Q: The target is the MATH domain-containing protein from Caenorhabditis nigoni: MPNNKSGRAVREEDHKTETLGTLKIMVSAGTEVINKSHKRKFDEITEKLRVIEESAAKILKTNEDEKNNRKELKSEKRFMLKHVFKNVAAFKIGESYFSEIEVYSNIKWYAVLKLNDDRHLDLYIYCNPIAPIGNEFEVKVKAKYSMMGNGNIITKTLKHCFATSEGVSITNFLEWEKIRHYLDDHNLTVEVEVEILKMTGFGKKMSLLFNESQKEFSDLTLVMQNTKFYVLKMVSH

The starting minibinder is: GISRNELFRVAKKKLGSDKLAHMVVQAYVRFLSLVGGYTPEPPSREEKELFLAFLREERKKNPRYRSIEEEKMEEIVYEVR

Predicted starting complex, target first:
Amino acid sequence: MPNNKSGRAVREEDHKTETLGTLKIMVSAGTEVINKSHKRKFDEITEKLRVIEESAAKILKTNEDEKNNRKELKSEKRFMLKHVFKNVAAFKIGESYFSEIEVYSNIKWYAVLKLNDDRHLDLYIYCNPIAPIGNEFEVKVKAKYSMMGNGNIITKTLKHCFATSEGVSITNFLEWEKIRHYLDDHNLTVEVEVEILKMTGFGKKMSLLFNESQKEFSDLTLVMQNTKFYVLKMVSH
Amino acid sequence: GISRNELFRVAKKKLGSDKLAHMVVQAYVRFLSLVGGYTPEPPSREEKELFLAFLREERKKNPRYRSIEEEKMEEIVYEVR
Repeated sequence: MPNNKSGRAVREEDHKTETLGTLKIMVSAGTEVINKSHKRKFDEITEKLRVIEESAAKILKTNEDEKNNRKELKSEKRFMLKHVFKNVAAFKIGESYFSEIEVYSNIKWYAVLKLNDDRHLDLYIYCNPIAPIGNEFEVKVKAKYSMMGNGNIITKTLKHCFATSEGVSITNFLEWEKIRHYLDDHNLTVEVEVEILKMTGFGKKMSLLFNESQKEFSDLTLVMQNTKFYVLKMVSH
Repeated sequence: GISRNELFRVAKKKLGSDKLAHMVVQAYVRFLSLVGGYTPEPPSREEKELFLAFLREERKKNPRYRSIEEEKMEEIVYEVR
């Protein structure tokens, strides 16, 4: 069984009880059937958690790794989405066009370009945290939006605080009549450089299929259909 | 999987609001985290049913989604290809 989904917990674990009710089991495996690989995945995760708990006593090493991770975390707190929107001349008023999704700081980010009714391009950045159900969070950012091509670039900056999964735009970023000055072969390159200034409401726990809570696979005594839901919840870690 | 472009277009048509349509797309992005990511093949009936169930659960637990009627969620999910 490939283990690319289980990742390594950064830490935390015992908590349990909320049950995970919620947790699935990461297991979320469910609905379909799928399957009974739930037990194997649970056992794998449990062993990983045990190893992590034993390692907790290696705080000294952890401190050093935290300094290195803090450097990498700073990278994850400052990042750039870059995307080339193709065939922009064929865009339709009122339609939204999406970049790929990229993950930084346990948040899915993507850009959206929209040709609005005033014949301007709006450029959005969307924030979709990978957070437990019932999440309350704040993500304060400084975002620098750029459109570029044909040797030209236009850049605008904003600050925003996300408290829901949503997007924020610079409205009327570029007039449609001027777009041809920014196209290479009908394509528009955009960049959104994001600096996360503050994050709250994100769990420190790795995808802990918490063992107490796993007994609750727990909350998933969900029948077959509901097993999919619990399984889905657990996979999201 | 469902294309975010198609989902937005259908949702905007049914809901009449860019904001609400993007909320549906955002819910799908969260749903993708649960099912292991996007695949390029057209969505199966099972994926659509799971997404609809996810939307209904979001409407139950997230007040922002209560402004989207369940009938509209159903119409959107059935119309996307």

A: All structures and effects on binding here are computational judgements of a modelled interface, not measurements.

Q: Is L34V, in the binder's second helix, a predicted improvement or a regression?

A: An improvement. L34 rests against target L232, whereas the shorter valine finds no lasting partner, and binder V29 loses touch with target Y110. These contacts do not explain the gain. L34V enters the parent sequence.

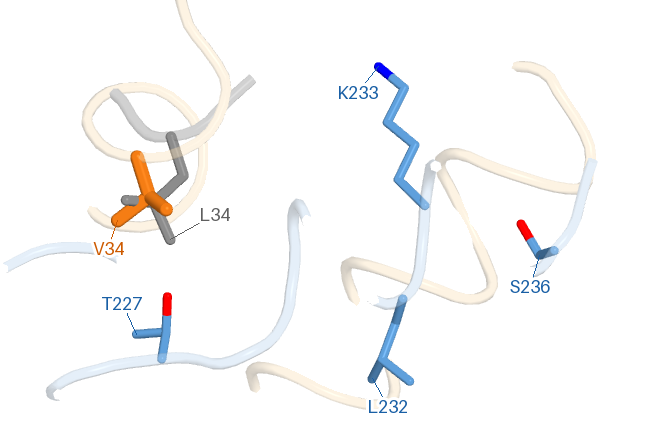
L34V near target L232 and K233, with the old side chain gray, the new one orange and target residues blue. These views use one predicted model apiece and draw its polar contacts as dashes; some don't hold up in repeat predictions, and the text doesn't count them.

Q: How does Q26E, in the same helix, affect the modelled bound state?

A: It greatly destabilises it. The Q26 side chain hydrogen-bonds to target Y110 and N128 and lies against Y126, N128 and S165. Glutamate keeps only the Y126 contact and a backbone hydrogen bond to N128, while binder H22 loses target V112. The site probably prefers a neutral amide, which both donates and accepts hydrogen bonds, to a charged acceptor.

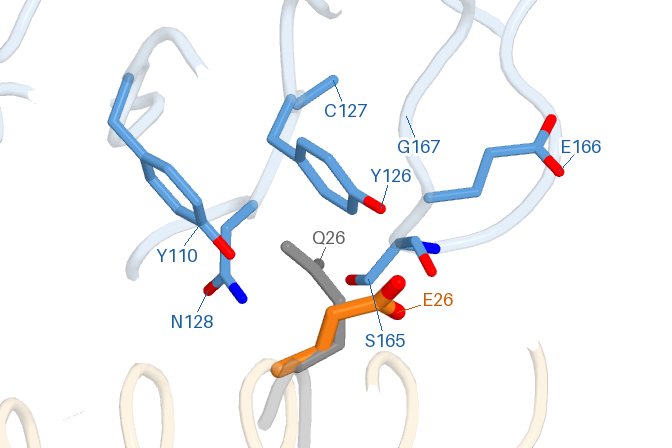
Q26E beside target Y110, Y126, N128 and S165.

Q: Would you expect Q26H to loosen the binder's hold?

A: Yes, sharply, leaving no reliable predicted placement. Histidine can form hydrogen bonds, but its rigid ring probably cannot reach target Y110 and N128 as glutamine does.

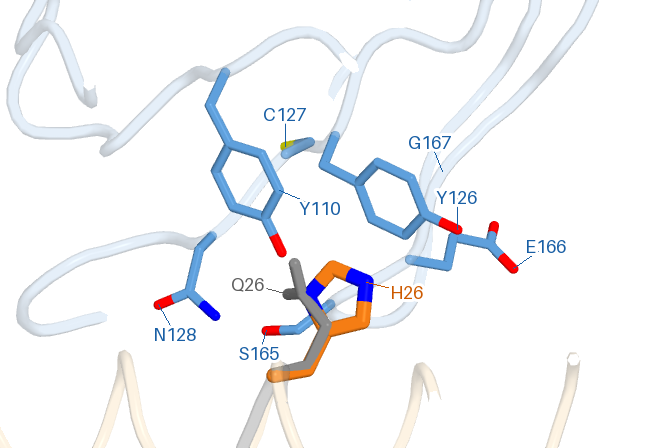
Q26H laid onto the earlier pose, near target Y110, Y126 and N128.

Q: Does N5P, in the first helix, do anything to predicted binding?

A: It weakens it severely, and the binder's position becomes uncertain. N5 only grazes target S96 and F98, so lost contact seems an unlikely cause. Proline lacks a backbone NH and may distort the start of this helix.

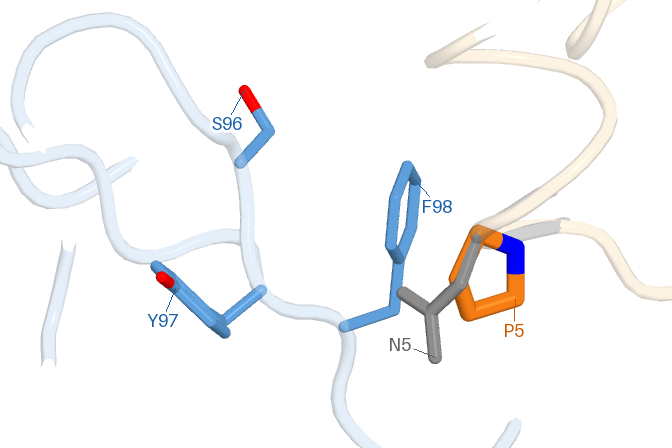
N5P laid onto the earlier pose, near target S96, Y97 and F98.

Q: Is predicted binding preserved, improved or reduced following Q26P?

A: Greatly reduced, with no dependable bound arrangement. Proline cannot supply glutamine's side-chain hydrogen bonds to target Y110 and N128, and it may also kink the second helix.

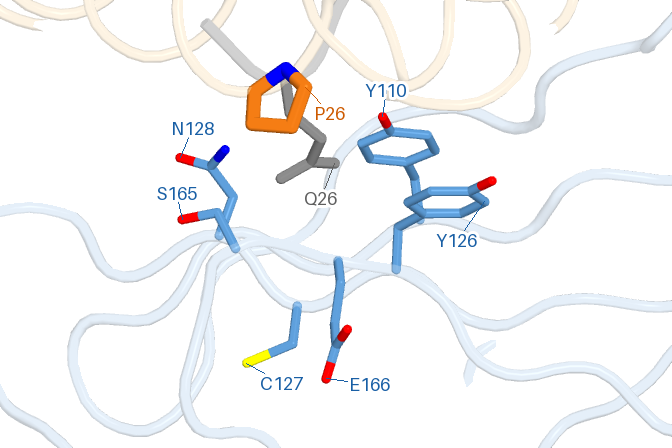
Q26P laid onto the earlier pose, near target Y110, Y126 and N128.

Q: What's the computed outcome of D18G, early in the second helix?

A: A large reduction in binding, with no convincing fit. D18 forms a salt bridge with target K114. Glycine removes the negative charge and makes the backbone more flexible, and either could contribute.

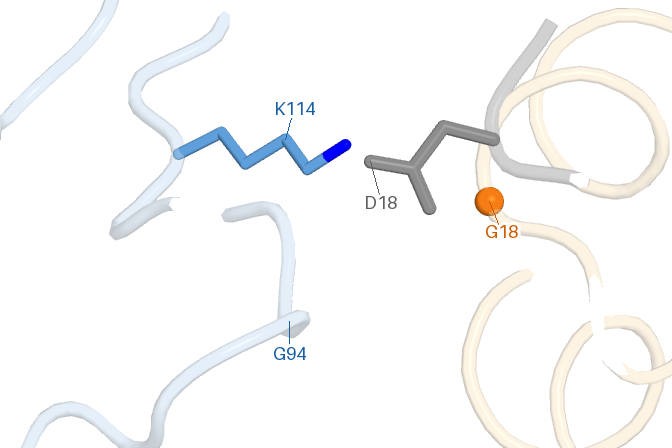
D18G near target G94 and K114.

Q: Is the R30I variant a predicted improvement or a regression from the parent sequence?

A: A large regression, and the binder has no clear placement. R30, on the second helix, hydrogen-bonds to target S165. Isoleucine cannot do that, and its bulk close to the backbone may suit this spot poorly.

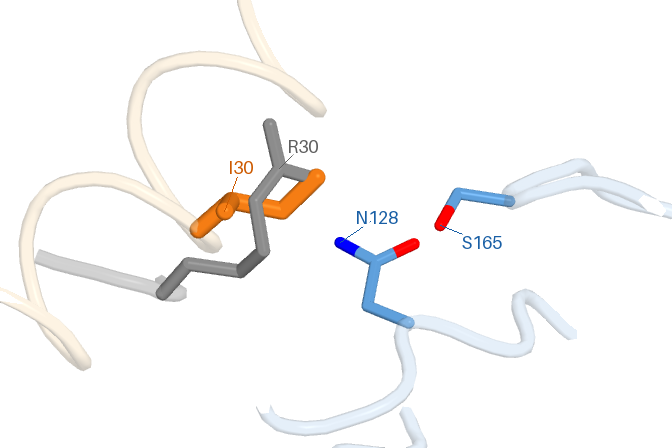
R30I beside target N128 and S165.

Q: What does H22I do to the modelled bound state?

A: It destabilises it heavily, leaving the arrangement unresolved. From the second helix, H22 hydrogen-bonds to target S96 and Y126 while nestling against F98, V112 and Y126. Isoleucine offers a nonpolar surface, but this site appears to need a flat ring with polar edges.

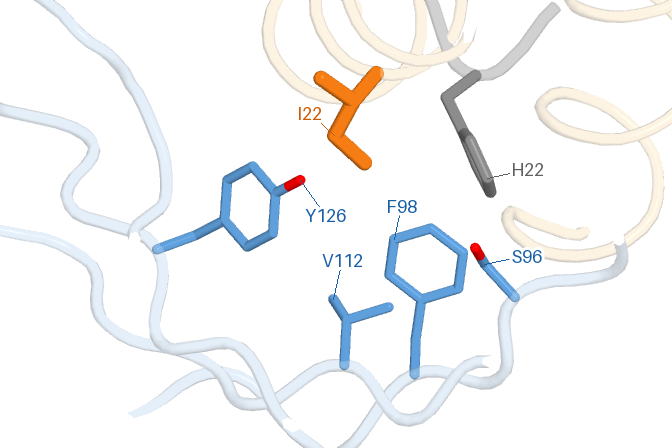
H22I among target S96, F98, V112 and Y126.

Q: Would you expect D18Y to loosen the hold?

A: Yes, greatly, and no trustworthy complex emerges. Tyrosine, like glycine, cannot form the salt bridge to target K114. Since a large and a tiny replacement fare alike, the missing charge is the likeliest shared cause.

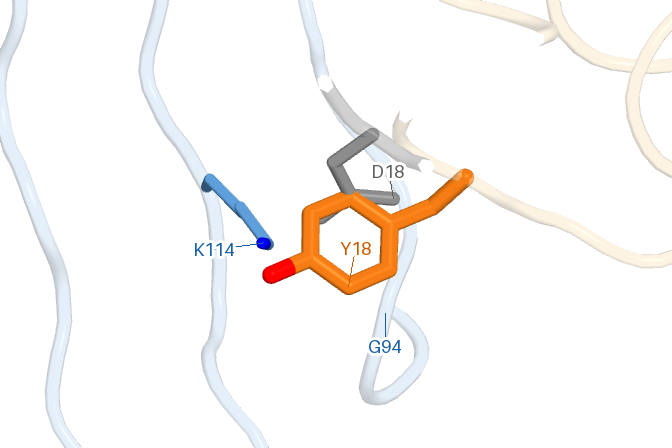
D18Y near target G94 and K114.

Q: Does Q26R change predicted binding at all?

A: It weakens it drastically, with no settled binding position. Arginine donates hydrogen bonds but is longer than glutamine and positively charged. Taken with the other replacements, this suggests that target Y110 and N128 suit a neutral amide of glutamine's reach.

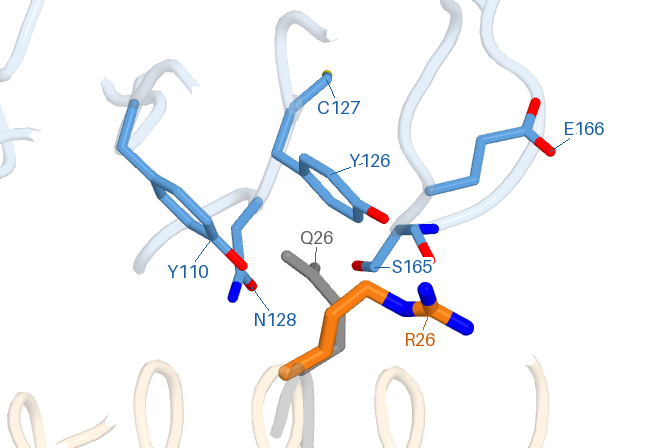
Q26R beside target Y110, Y126, N128 and S165.

Q: Is predicted binding preserved, improved or reduced with R9Y and H22S together?

A: Much reduced, and the binder cannot be placed reliably. R9, on the first helix, only brushes target E95. Serine at 22 is probably too small to replace histidine's packing and its hydrogen bonds to target S96 and Y126. That makes H22S the likelier cause, though the edits are not separated.

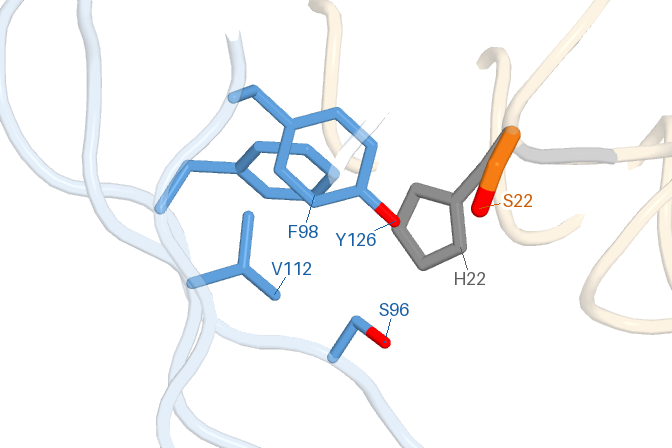
H22S laid onto the earlier pose, near target S96, F98, V112 and Y126.

Q: What's the computed outcome of V29I with R30M?

A: No meaningful shift in binding, although the binder repositions. Isoleucine keeps valine's contacts with target I101, K108 and N128 and adds Y110. Methionine gives up the hydrogen bond to target S165 and only skims it and N128. That bond therefore looks dispensable here: unbranched methionine may fit where R30I does not, or V29I may compensate. Neither edit is kept.

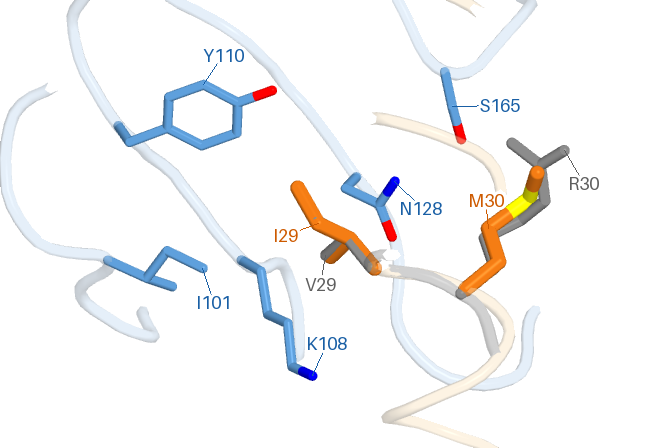
V29I and R30M near target I101, K108, Y110, N128 and S165, with the old binder laid onto the new pose.

Q: Is N5Q with Q26P a predicted improvement or a regression?

A: A steep regression, without a credible bound arrangement. Proline again removes the side chain that bonds to target Y110 and N128. Q26P alone does similar damage, so this variant says little about N5Q.

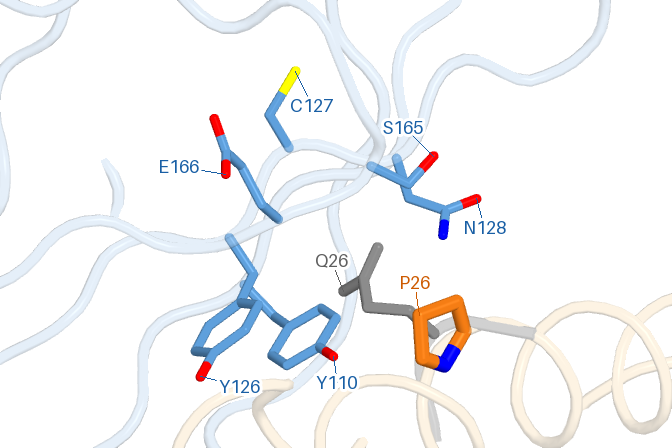
Q26P laid onto the earlier pose, beside target Y110, N128 and S165.

Q: How do N5Q and E46R together affect the modelled bound state?

A: They stabilise it. Where N5 merely grazes target S96 and F98, the longer glutamine settles against Y97 and F98. Position 46, in the third helix, has no persistent target contact before or after. The new packing is a plausible cause, but neither edit is tested alone. Both join the parent sequence.

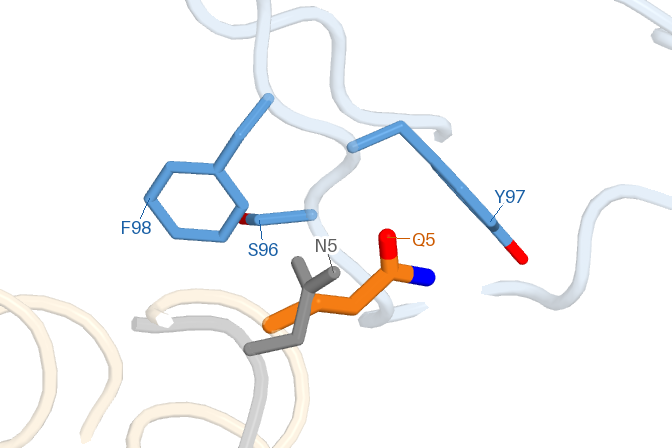
N5Q beside target S96, Y97 and F98.

Q: Would you expect V35I with L50I to loosen the hold?

A: No, it stays about the same. V35, on the second helix, and L50, on the third, lose their faint contacts with target V231 and M234, respectively. The binder shifts, and its S33 meets target I130. These marginal contacts seem to matter little, and the parent sequence stands.

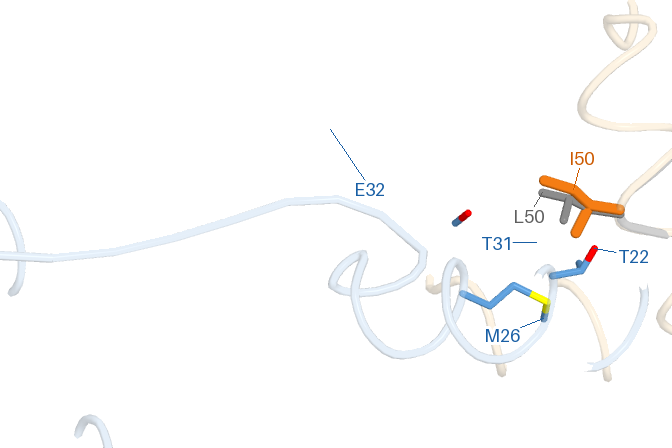
L50I near target T22, M26, T31 and E32, with the old binder laid onto the new pose.

Q: Does S67N, in a binder loop, do anything to predicted binding?

A: Not really, it's neutral, though the binder moves. Neither serine nor asparagine keeps contact with the target, which probably explains the indifference. The edit is not kept.

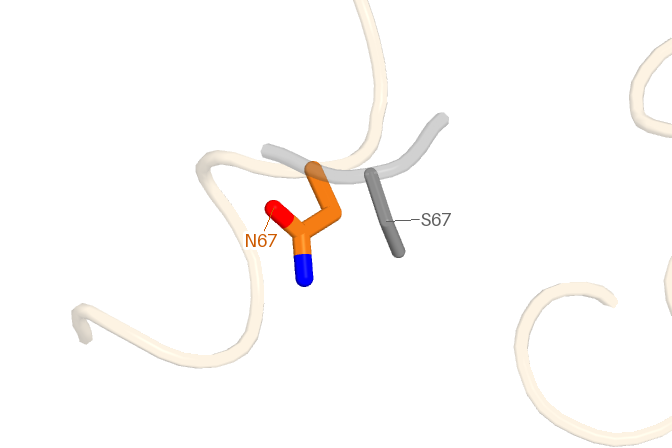
S67N, with no target residue close enough to be drawn.

Q: Is predicted binding preserved, improved or reduced following F8Y, in the first helix?

A: Improved. Tyrosine retains phenylalanine's packing against target S96 and F98, and adds hydrogen bonds to the backbone of G94 and S96 and to the S96 side chain. Binder Q5 also gains a hydrogen bond to the target's S96 backbone, and binder S33 meets target I130. The hydroxyl probably satisfies exposed polar groups along this strand without sacrificing the ring's fit. F8Y is kept.

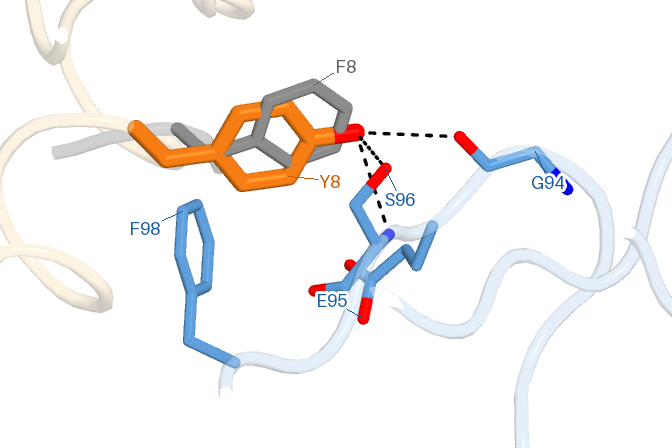
F8Y beside target G94, E95, S96 and F98.

Q: Which design is best overall?

A: The one carrying N5Q, F8Y, L34V and E46R. It is predicted to bind far better than the starting design, with a confidently modelled interface: GISRQELYRVAKKKLGSDKLAHMVVQAYVRFLSVVGGYTPEPPSRREKELFLAFLREERKKNPRYRSIEEEKMEEIVYEVR

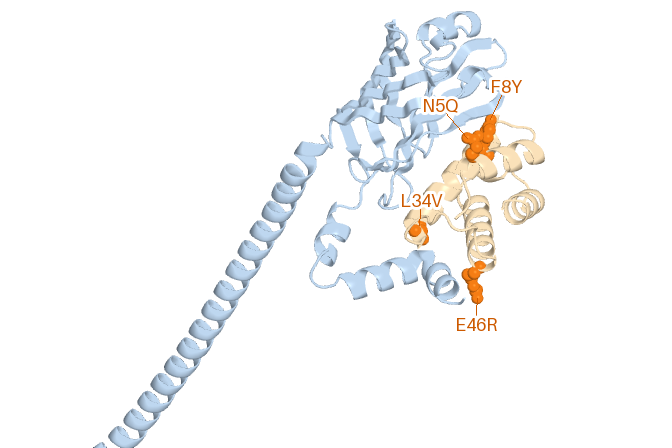
The final complex, with the target pale blue, the binder pale orange and side chains that differ from the start as orange spheres.

Q: What does this target want from a binder?

A: The predictions favor two helices laid against its strands. On the second helix, they favor an acid at 18 for target K114, histidine at 22 between target S96 and Y126, and glutamine at 26 for target Y110 and N128. Nonpolar V25 and V29 cover target F98 and I101, respectively. Valine is preferred to leucine at 34, where it ends up against target Y230, and arginine at 30 is a sound choice for target S165.

On the first helix, they favor tyrosine at 8, combining ring packing with hydrogen bonds, and probably glutamine at 5. Binder R4 and K12 add hydrogen bonds to the target backbone at S99 and G94.

They argue against proline at 5 or 26, isoleucine at 22 or 30, losing the charge at 18, and replacing the amide at 26, even with other polar side chains.